Biochemist: The target is an Apea-like HEPN domain-containing protein from Vibrionaceae, possibly just one domain of it: MPELKPLDGISSKSNLIYWGRVLSNIENEIETSKEYEMNLDEALCYPLWLLAASEYVFSLIRRKIGIIFDKGQSLDYPYGKLVKESQCLLSTVAHEYVKEFEIIRNTIIHKGFPNAFSTTMKKIKDNEEESYEEIQHSMKTPSFYLRARKMIEAIKYEIG

The starting design is a 63-residue minibinder: MTEEELDKLFDEAYKEFKSPIQRRALRLMQKVFRAYVRIYGSPETDDMIRDMFRAVVKILKEA

Predicted complex (target, then binder):
């Protein structure tokens, strides 16, 4: 797992602002794209959006923890720790969404685009190859994009 | 890696890939990578960016 360390002087607020801006820009590109160009873009644009979406979700968590507990330490937290610490901030359903975003992020970062979705999801689903192929296919679809958007809205609403 | 070094990397890709679909993918990737460079300017970030860039360039060449 690549370990990311924030630059000195970057705040959790700046982290959230940067990822929020990136996410909004990619959403605009997807929503304004002509339909006949979407086939190739699904292989490229949705993985990029999913990566940005995962980073945005974790930036929300880093910011919330930083406000409540320890602003500086939340920027240094590994993503697994952010998932664990977010459990008390979220409903069970929203916390499961955060876990899904951790899986998505780890897949993209560890395995690269676009093949990352196929290998890591199989390992996470433990002994179910059907589940692996279903997840891989789902991640490349407009319906998964729309579902992930709703997942972000739920997390954002609960974190405040 | 600096944002200037990142932009030079992408400038070379824009010279090679001209189609609207290819350039859109490069624009989106560049936005994501800028956020990583602005927030996480470590050697691990640089390695991650270079690995992802290579993977996307490979996809663009094969398309």
């Amino acid at each position: 797992m690549p370990e990311l360390k924030p630059l000195d002087g970057i705040s959790s607020k700046s982290n959230l602002i940067y990822w929020g801006r990136v996410l909004s820009n990619i959403e605009n590109e997807i929503e304004t794209s002509k339909e006949y160009e979407m086939n190739l873009d699904e292989a490229l644009c949705y993985p990029l959006w999913l990566l940005a979406a995962s980073e945005y979700v974790f930036s929300l968590i880093r910011r919330k923890i930083g406000i409540i507990f320890d602003k500086g330490q939340s920027l240094d937290y590994p993503y697994g720790k952010l998932v664990k610490e977010s459990q008390c901030l979220l409903s069970t359903v929203a916390h499961e969404y955060v876990k899904e975003f951790e899986i998505i992020r780890n897949t993209i970062i560890h395995k690269g685009f676009p093949n990352a979705f196929s290998t890591t999801m199989k390992k996470i689903k433990d002994n179910e190859e059907e589940s692996y192929e279903e997840i891989q296919h789902s991640m490349k679809t407009p319906s998964f994009y729309l579902r992930a958007r709703k997942m972000i809205e739920a997390i954002k609403y609960e974190i405040g | 890696m600096t944002e200037e070094e990142l932009d030079k990397l992408f400038d070379e890709a824009y010279k090679e890939f001209k189609s609207p679909i290819q350039r859109r993918a490069l624009r989106l990737m560049q936005k994501v990578f800028r956020a990583y460079v602005r927030i996480y300017g470590s050697p691990e970030t640089d390695d991650m960016i270079r690995d992802m860039f290579r993977a996307v360039v490979k996809i663009l060449k094969e398309a």

Where do they meet?

Structural biologist: All structures and binding outcomes here are computed, with no experimental measurement. The binder's helix 2 lies across a largely hydrophobic target surface that includes Trp19, Ile26, Leu44, Leu48 and Leu51, bordered by the acidic Glu29, Asp41 and Glu55. Its helix 3 reaches target Leu44, Ile109 and Phe113. Each trial is compared with the template, the best design so far.

Biochemist: What does M29E/Y36M do in helix 2?

Structural biologist: It ranks lower. Binder Met29 rests on target Leu48, which glutamate hardly reaches. Binder Tyr36 contacts target Leu4, Trp19 and Leu51 and hydrogen-bonds to Glu55; methionine retains only Trp19. Either a charge near leucine or the missing phenol could be responsible.

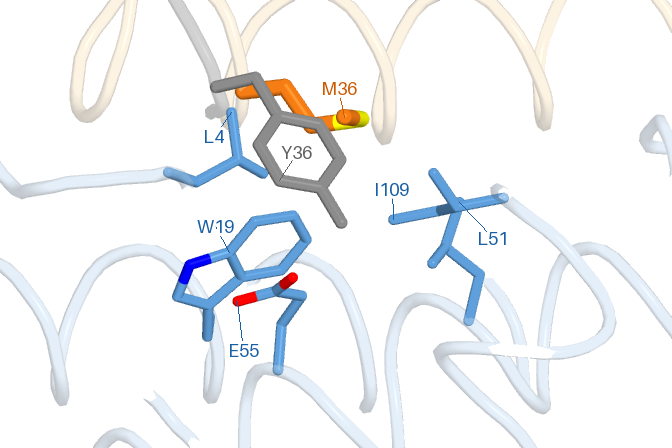
Y36M near target Leu4, Trp19, Leu51 and Glu55, with the old side chain gray, the new one orange and target residues blue. Dashes in these pictures mark polar contacts in a single prediction; some don't hold up in repeat predictions, and the text doesn't count them.

Biochemist: And Y36W alone?

Structural biologist: Predicted binding is reduced. Tryptophan keeps target Trp19 and Leu51 and adds Ile109, but gives up Leu4 and the hydrogen bond to Glu55. A larger ring apparently cannot stand in for a well-placed hydroxyl.

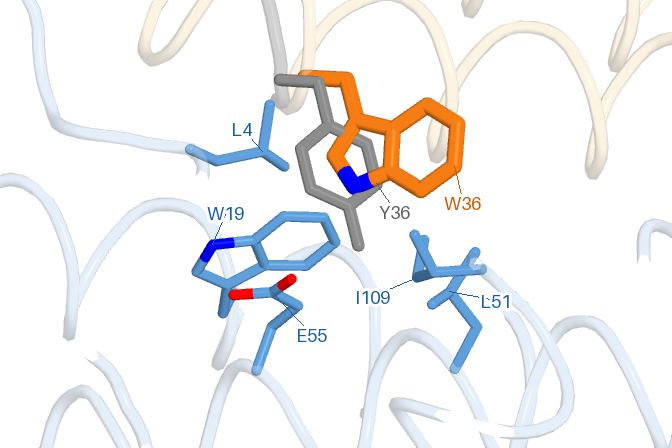
Y36W with target Leu4, Trp19, Leu51, Glu55 and Ile109.

Biochemist: What about I21L/Y36W, also changing the start of helix 2?

Structural biologist: That scores far below the template. Tryptophan again lacks the bond to target Glu55 and now misses Ile109 too. Binder Ile21 touches target Glu37 and Leu40, whereas leucine reaches only Glu37. Leucine seems to deepen the loss, at least alongside tryptophan.

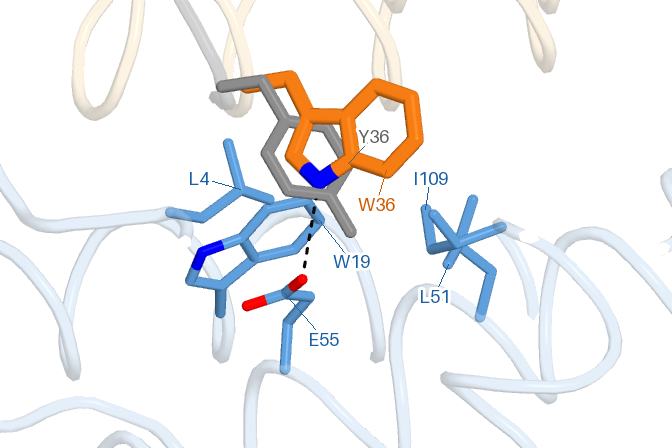
Y36W, from I21L/Y36W, with target Leu4, Trp19, Leu51 and Glu55.

Biochemist: How does I21V fare?

Structural biologist: Predicted binding is essentially unchanged. Valine preserves the contacts with target Glu37 and Leu40, so isoleucine's extra carbon appears dispensable. The template keeps Ile21.

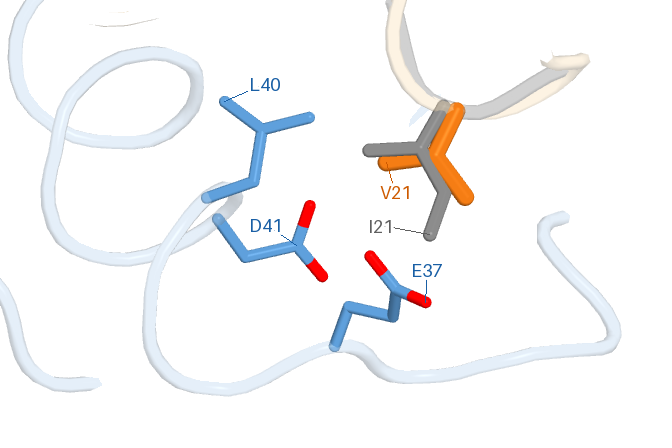
I21V beside target Glu37, Leu40 and Asp41.

Biochemist: And V32K/M48I, in helices 2 and 3?

Structural biologist: The pair ranks lower, and the binder adopts a different pose. Binder Val32 sits against target Trp19, while lysine only grazes Leu51, Ile108 and Ile109. Binder Met48 contacts target Leu4 and Ile109; isoleucine finds no lasting partner. Avoiding a buried charge may drive the shift, though the edits cannot be separated.

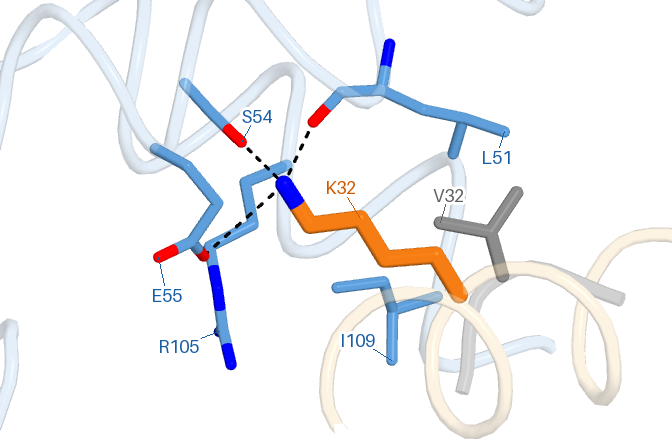
V32K near target Leu51, Glu55 and Ile109, with the old binder laid onto the new pose.

Biochemist: What happens with I59V, late in helix 3?

Structural biologist: It scores level with the template. Valine still meets target Leu44, and binder Leu60 picks up target Leu40. A smaller hydrophobe seems sufficient, but the edit is not kept.

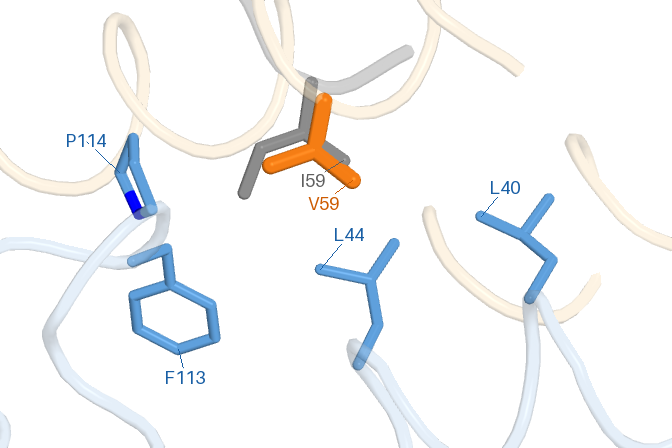
I59V with target Leu40, Leu44 and Phe113.

Biochemist: Y36F removes just the hydroxyl. What follows?

Structural biologist: Predicted binding is weaker. Phenylalanine retains target Leu4, Trp19 and Leu51 and adds Ile109, yet cannot hydrogen-bond to Glu55. Every replacement for binder Tyr36 loses that bond, which suggests it matters, although neighbouring contacts loosen too, including binder Met29 against target Leu48.

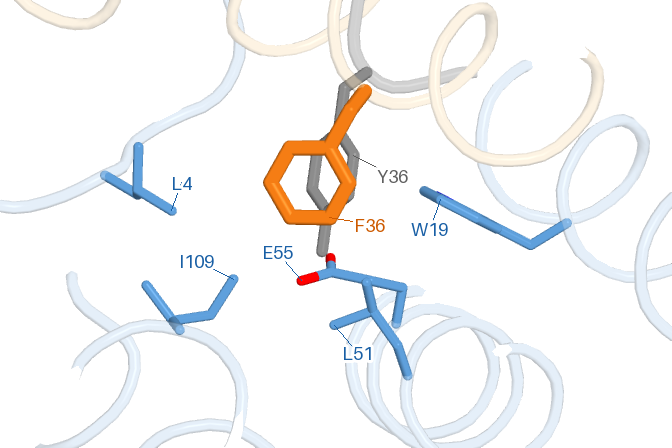
Y36F with target Leu4, Trp19, Leu51 and Glu55.

Biochemist: What about K31W/I39L, in the middle and at the end of helix 2?

Structural biologist: It ranks higher and becomes the template, carrying both edits forward. Binder Lys31 touches only target Asn25; tryptophan spreads across Asn25, Ile26 and Glu29. Binder Leu39 keeps isoleucine's backbone hydrogen bond to target Leu7 and its contacts with Asn15, Tyr18 and Trp19, and adds Ile10. Both plausibly bury more nonpolar surface, so neither earns the credit alone.

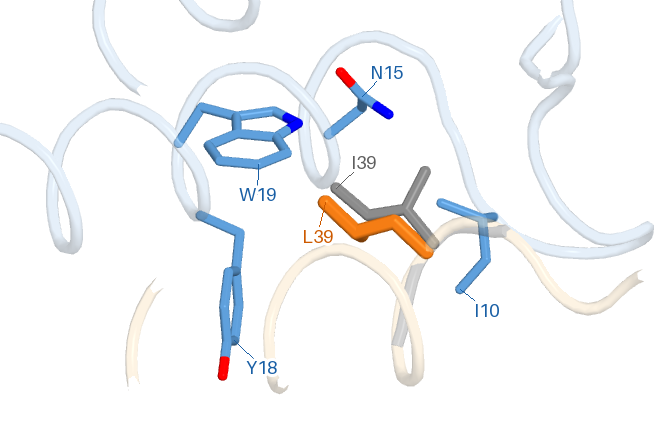
I39L among target Ile10, Asn15, Tyr18 and Trp19.

Biochemist: And A55E, in helix 3?

Structural biologist: The ranking hardly moves, so the template stays. Binder Ala55 has no consistent partner, whereas glutamate lies against target Gly112 and Phe113 and hydrogen-bonds to the latter's backbone. The cost of stripping water from a carboxylate may cancel that gain.

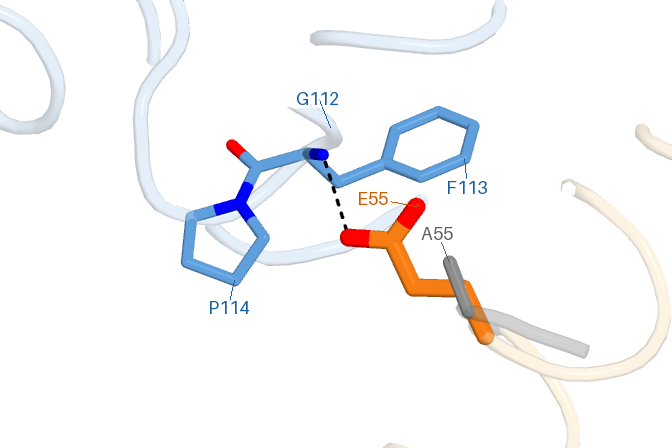
A55E beside target Gly112, Phe113 and Pro114.

Biochemist: How does V32M/R38F do in helix 2?

Structural biologist: It scores below the template. Methionine adds target Leu48 and Ala52 to valine's contacts, now Trp19 and Leu51. Phenylalanine gains target Ile10 and stays against Tyr18, but forfeits binder Arg38's hydrogen bond to that tyrosine. Binder Trp31 also slips off target Ile26. Either loss might outweigh the added packing.

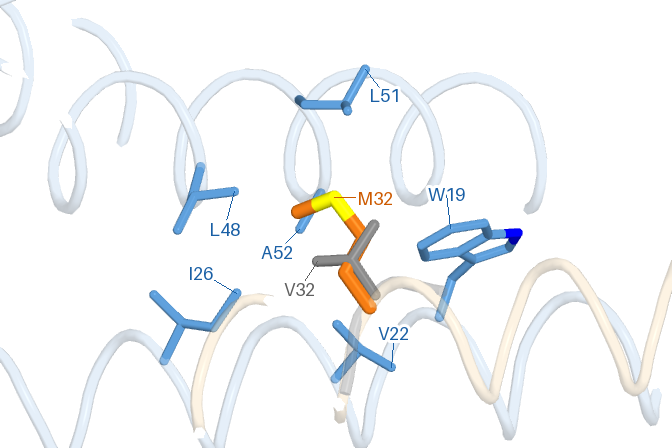
V32M with target Trp19, Leu48, Leu51 and Ala52.

Biochemist: And V37T/L39E, near the end of that helix?

Structural biologist: Predicted binding is much weaker. Binder Val37 only brushes target Leu7, and threonine makes no stable contact. Glutamate loses everything binder Leu39 provides: the backbone bond to target Leu7 and the packing with Ile10, Asn15, Tyr18 and Trp19. A charge in that largely nonpolar pocket is the likelier cause, though it is not isolated.

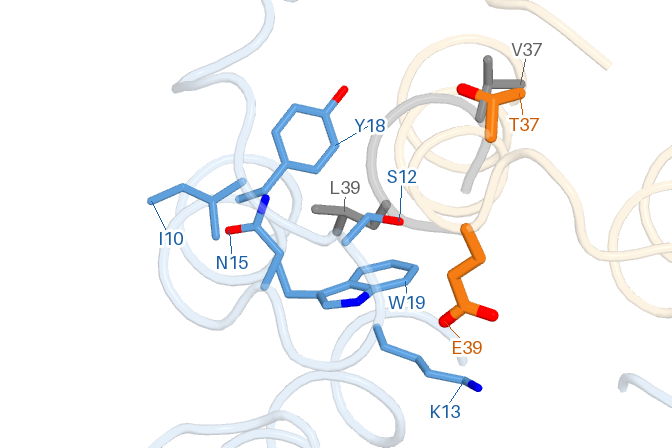
L39E and V37T with target Ile10, Asn15, Tyr18 and Trp19.

Biochemist: What does Q22K do, early in helix 2?

Structural biologist: Predicted binding stays about the same, and the edit is dropped. Binder Gln22 makes no sustained contact, and lysine merely skims target Leu40. This position probably faces mostly solvent.

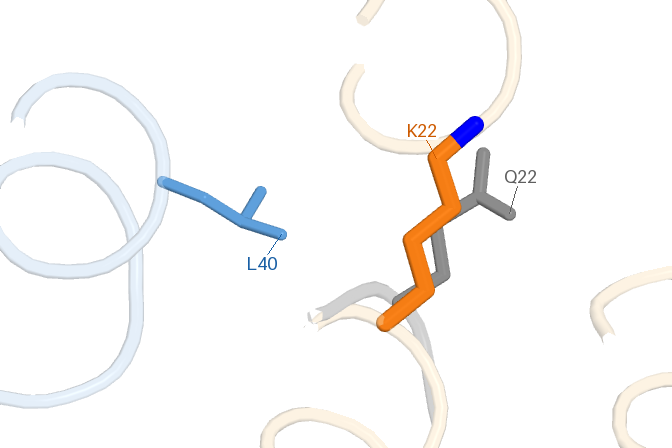
Q22K near target Leu40.

Biochemist: And I21Y/I59F, with an aromatic ring on each of those helices?

Structural biologist: It ranks alongside the template, which stays. Binder Tyr21 keeps target Glu37 but trades Leu40 for the target's own Tyr36. Binder Phe59 keeps target Leu44 and exchanges Phe113 for Leu40 and Ala43. The rings seem to redistribute packing without a net benefit.

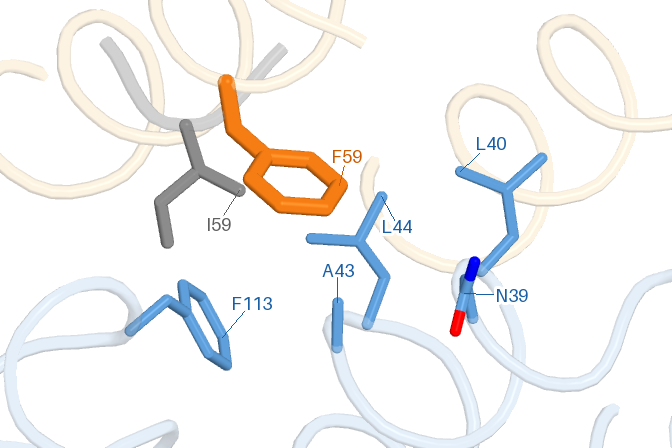
I59F with target Leu40, Ala43, Leu44 and Phe113.

Biochemist: What about I59V on the present template?

Structural biologist: Again predicted binding is about unchanged, and Ile59 stays. Valine holds target Leu44 but lets go of Phe113, suggesting that this binder position's contact with the ring adds little.

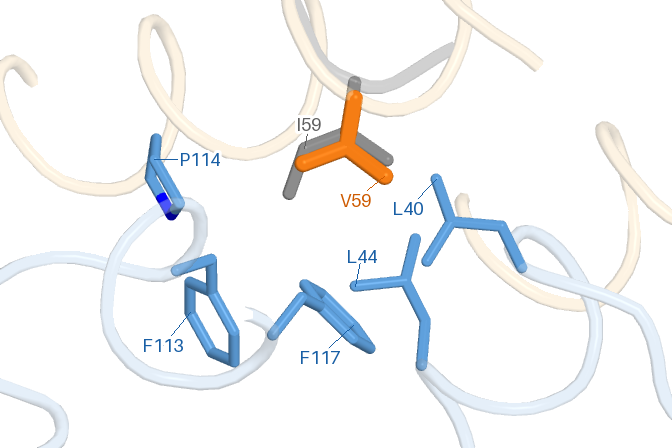
I59V with target Leu40, Leu44, Phe113 and Phe117.

Biochemist: How does L39H/M52F fare, across helices 2 and 3?

Structural biologist: It ranks far lower. Binder His39 preserves the backbone bond to target Leu7 and touches Ile10 and Tyr18, but loses Asn15 and Trp19. Binder Met52 bridges target Leu51 and Phe113; phenylalanine keeps only Phe113. Flat rings may fit these spaces less well than aliphatic chains, and either edit could be at fault.

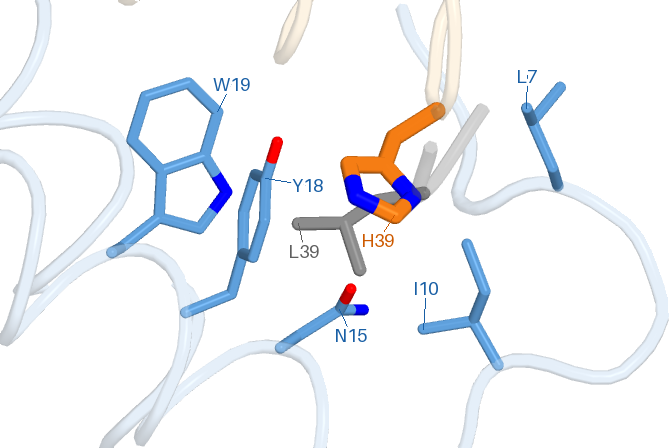
L39H among target Leu7, Ile10, Asn15, Tyr18 and Trp19.

Biochemist: And V32K/G41N, which includes the loop after helix 2?

Structural biologist: Predicted binding is greatly reduced, and the pose changes. Binder Lys32 leaves target Trp19 and lies among Pro47, Leu48, Leu51 and Ile108. Asparagine loses binder Gly41's faint contact with target Leu7 and may strain the turn. Both lysine designs move the binder, pointing to charge at position 32, although each carries another edit.

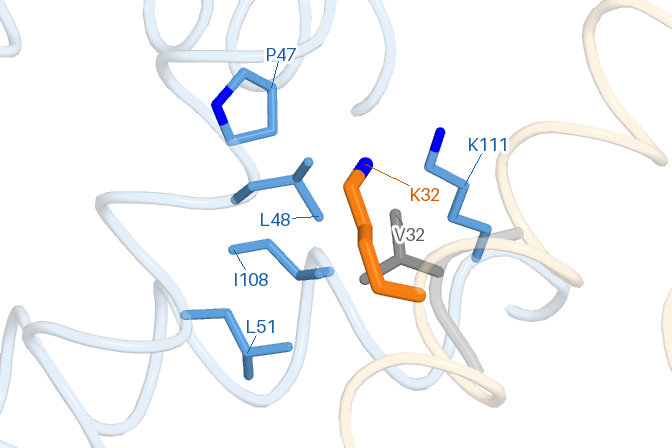
V32K near target Pro47, Leu48, Leu51 and Ile108, with the old binder laid onto the new pose.

Biochemist: What does V32I do?

Structural biologist: Predicted binding is improved, and this becomes the template. Isoleucine keeps valine's contacts with target Trp19 and Leu51 and extends to Ile26, Leu48 and Ala52. The added carbon appears to fill a hydrophobic hollow while preserving the branched shape that methionine lacks. The gain comes despite binder Arg38 approaching the like-charged target Arg21.

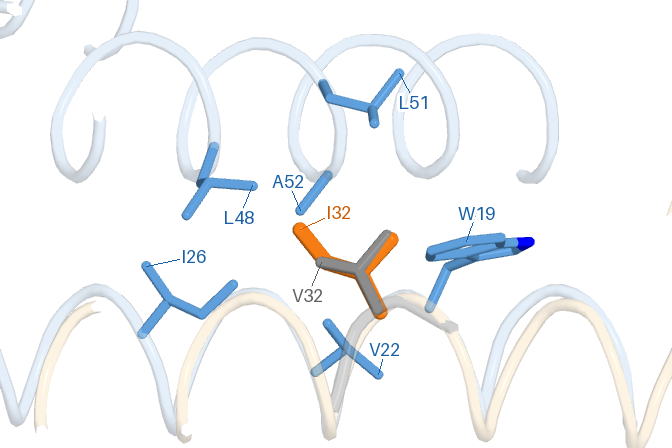
V32I among target Trp19, Ile26, Leu48, Leu51 and Ala52.

Biochemist: And I21A/R24K, early in helix 2?

Structural biologist: It scores on a par with the template and is not kept. Alanine retains target Glu37 but loses Glu35 and Leu40. Lysine gives up binder Arg24's hydrogen bond to target Ser33 and its contact with Glu29, touches Cys45, and preserves the salt bridge to Asp41. Positive charge may be the main requirement at position 24.

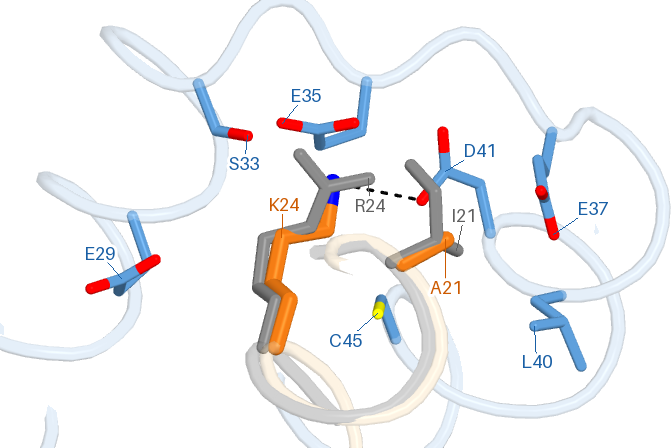
R24K and I21A with target Glu29, Ser33, Glu37, Leu40 and Asp41.

Biochemist: What about A25W, in the same helix?

Structural biologist: It ranks lower. Tryptophan adds target Asp41 to alanine's contact with Leu44, but farther along, binder Ile32 loses target Ala52 and binder Leu39 loses target Ile10. The bulky ring may nudge the helix out of its seat.

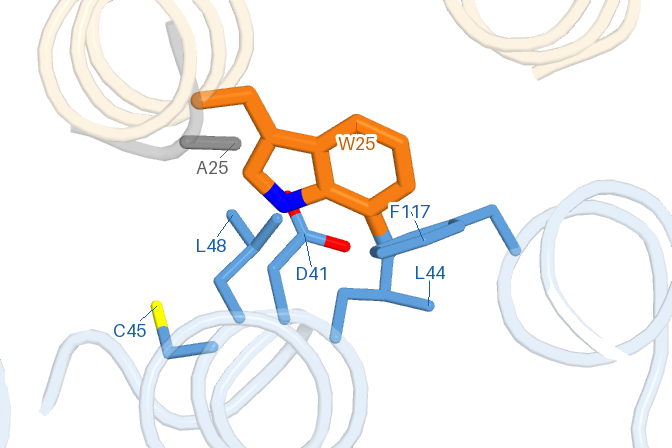
A25W with target Asp41, Leu44, Cys45 and Leu48.

Biochemist: Which design is best overall?

Structural biologist: The one carrying K31W/V32I/I39L, which ranks far above the start and has a confidently predicted interface: MTEEELDKLFDEAYKEFKSPIQRRALRLMQWIFRAYVRLYGSPETDDMIRDMFRAVVKILKEA

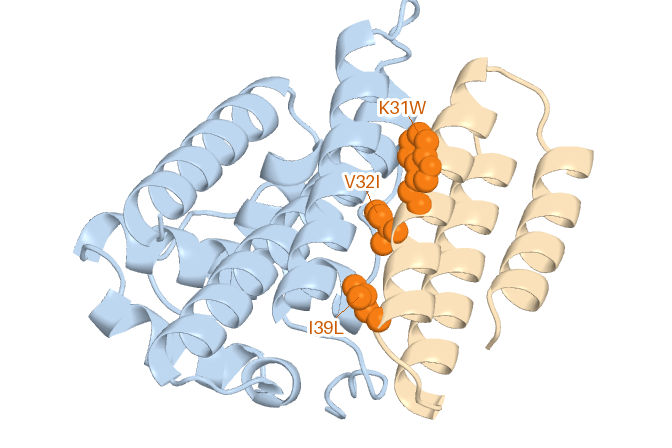
The final complex, with the target pale blue, the binder pale orange and side chains that differ from the start as orange spheres.

Biochemist: So what does this target want from a binder?

Structural biologist: The predictions favor a closely fitted hydrophobic face on helix 2. Binder position 32 does best with isoleucine, lodged among target Trp19, Ile26, Leu48 and Leu51. Leucine at binder position 39, against target Ile10, Tyr18 and Trp19, is favored together with tryptophan at 31, over target Asn25 and Ile26. Binder position 36 prefers tyrosine, apparently because it both packs and hydrogen-bonds to target Glu55.

Around that core, the best design keeps binder Leu28 and Met29 against target Leu48, and binder Met48 and Met52 against target Ile109 and Phe113, though none is tested alone. Binder Arg24 and Arg27 pair with target Asp41 and Glu29. Positions 21, 22, 55 and 59 of the binder look more tolerant, apart from leucine at 21 combined with tryptophan at 36.

The predictions argue against replacing binder Tyr36 or putting a bulky ring at 25. On the evidence of paired edits, they also disfavor charge at 29, 32 or 39, and histidine at 39. New contacts look worthwhile chiefly when they leave the rest of helix 2 seated.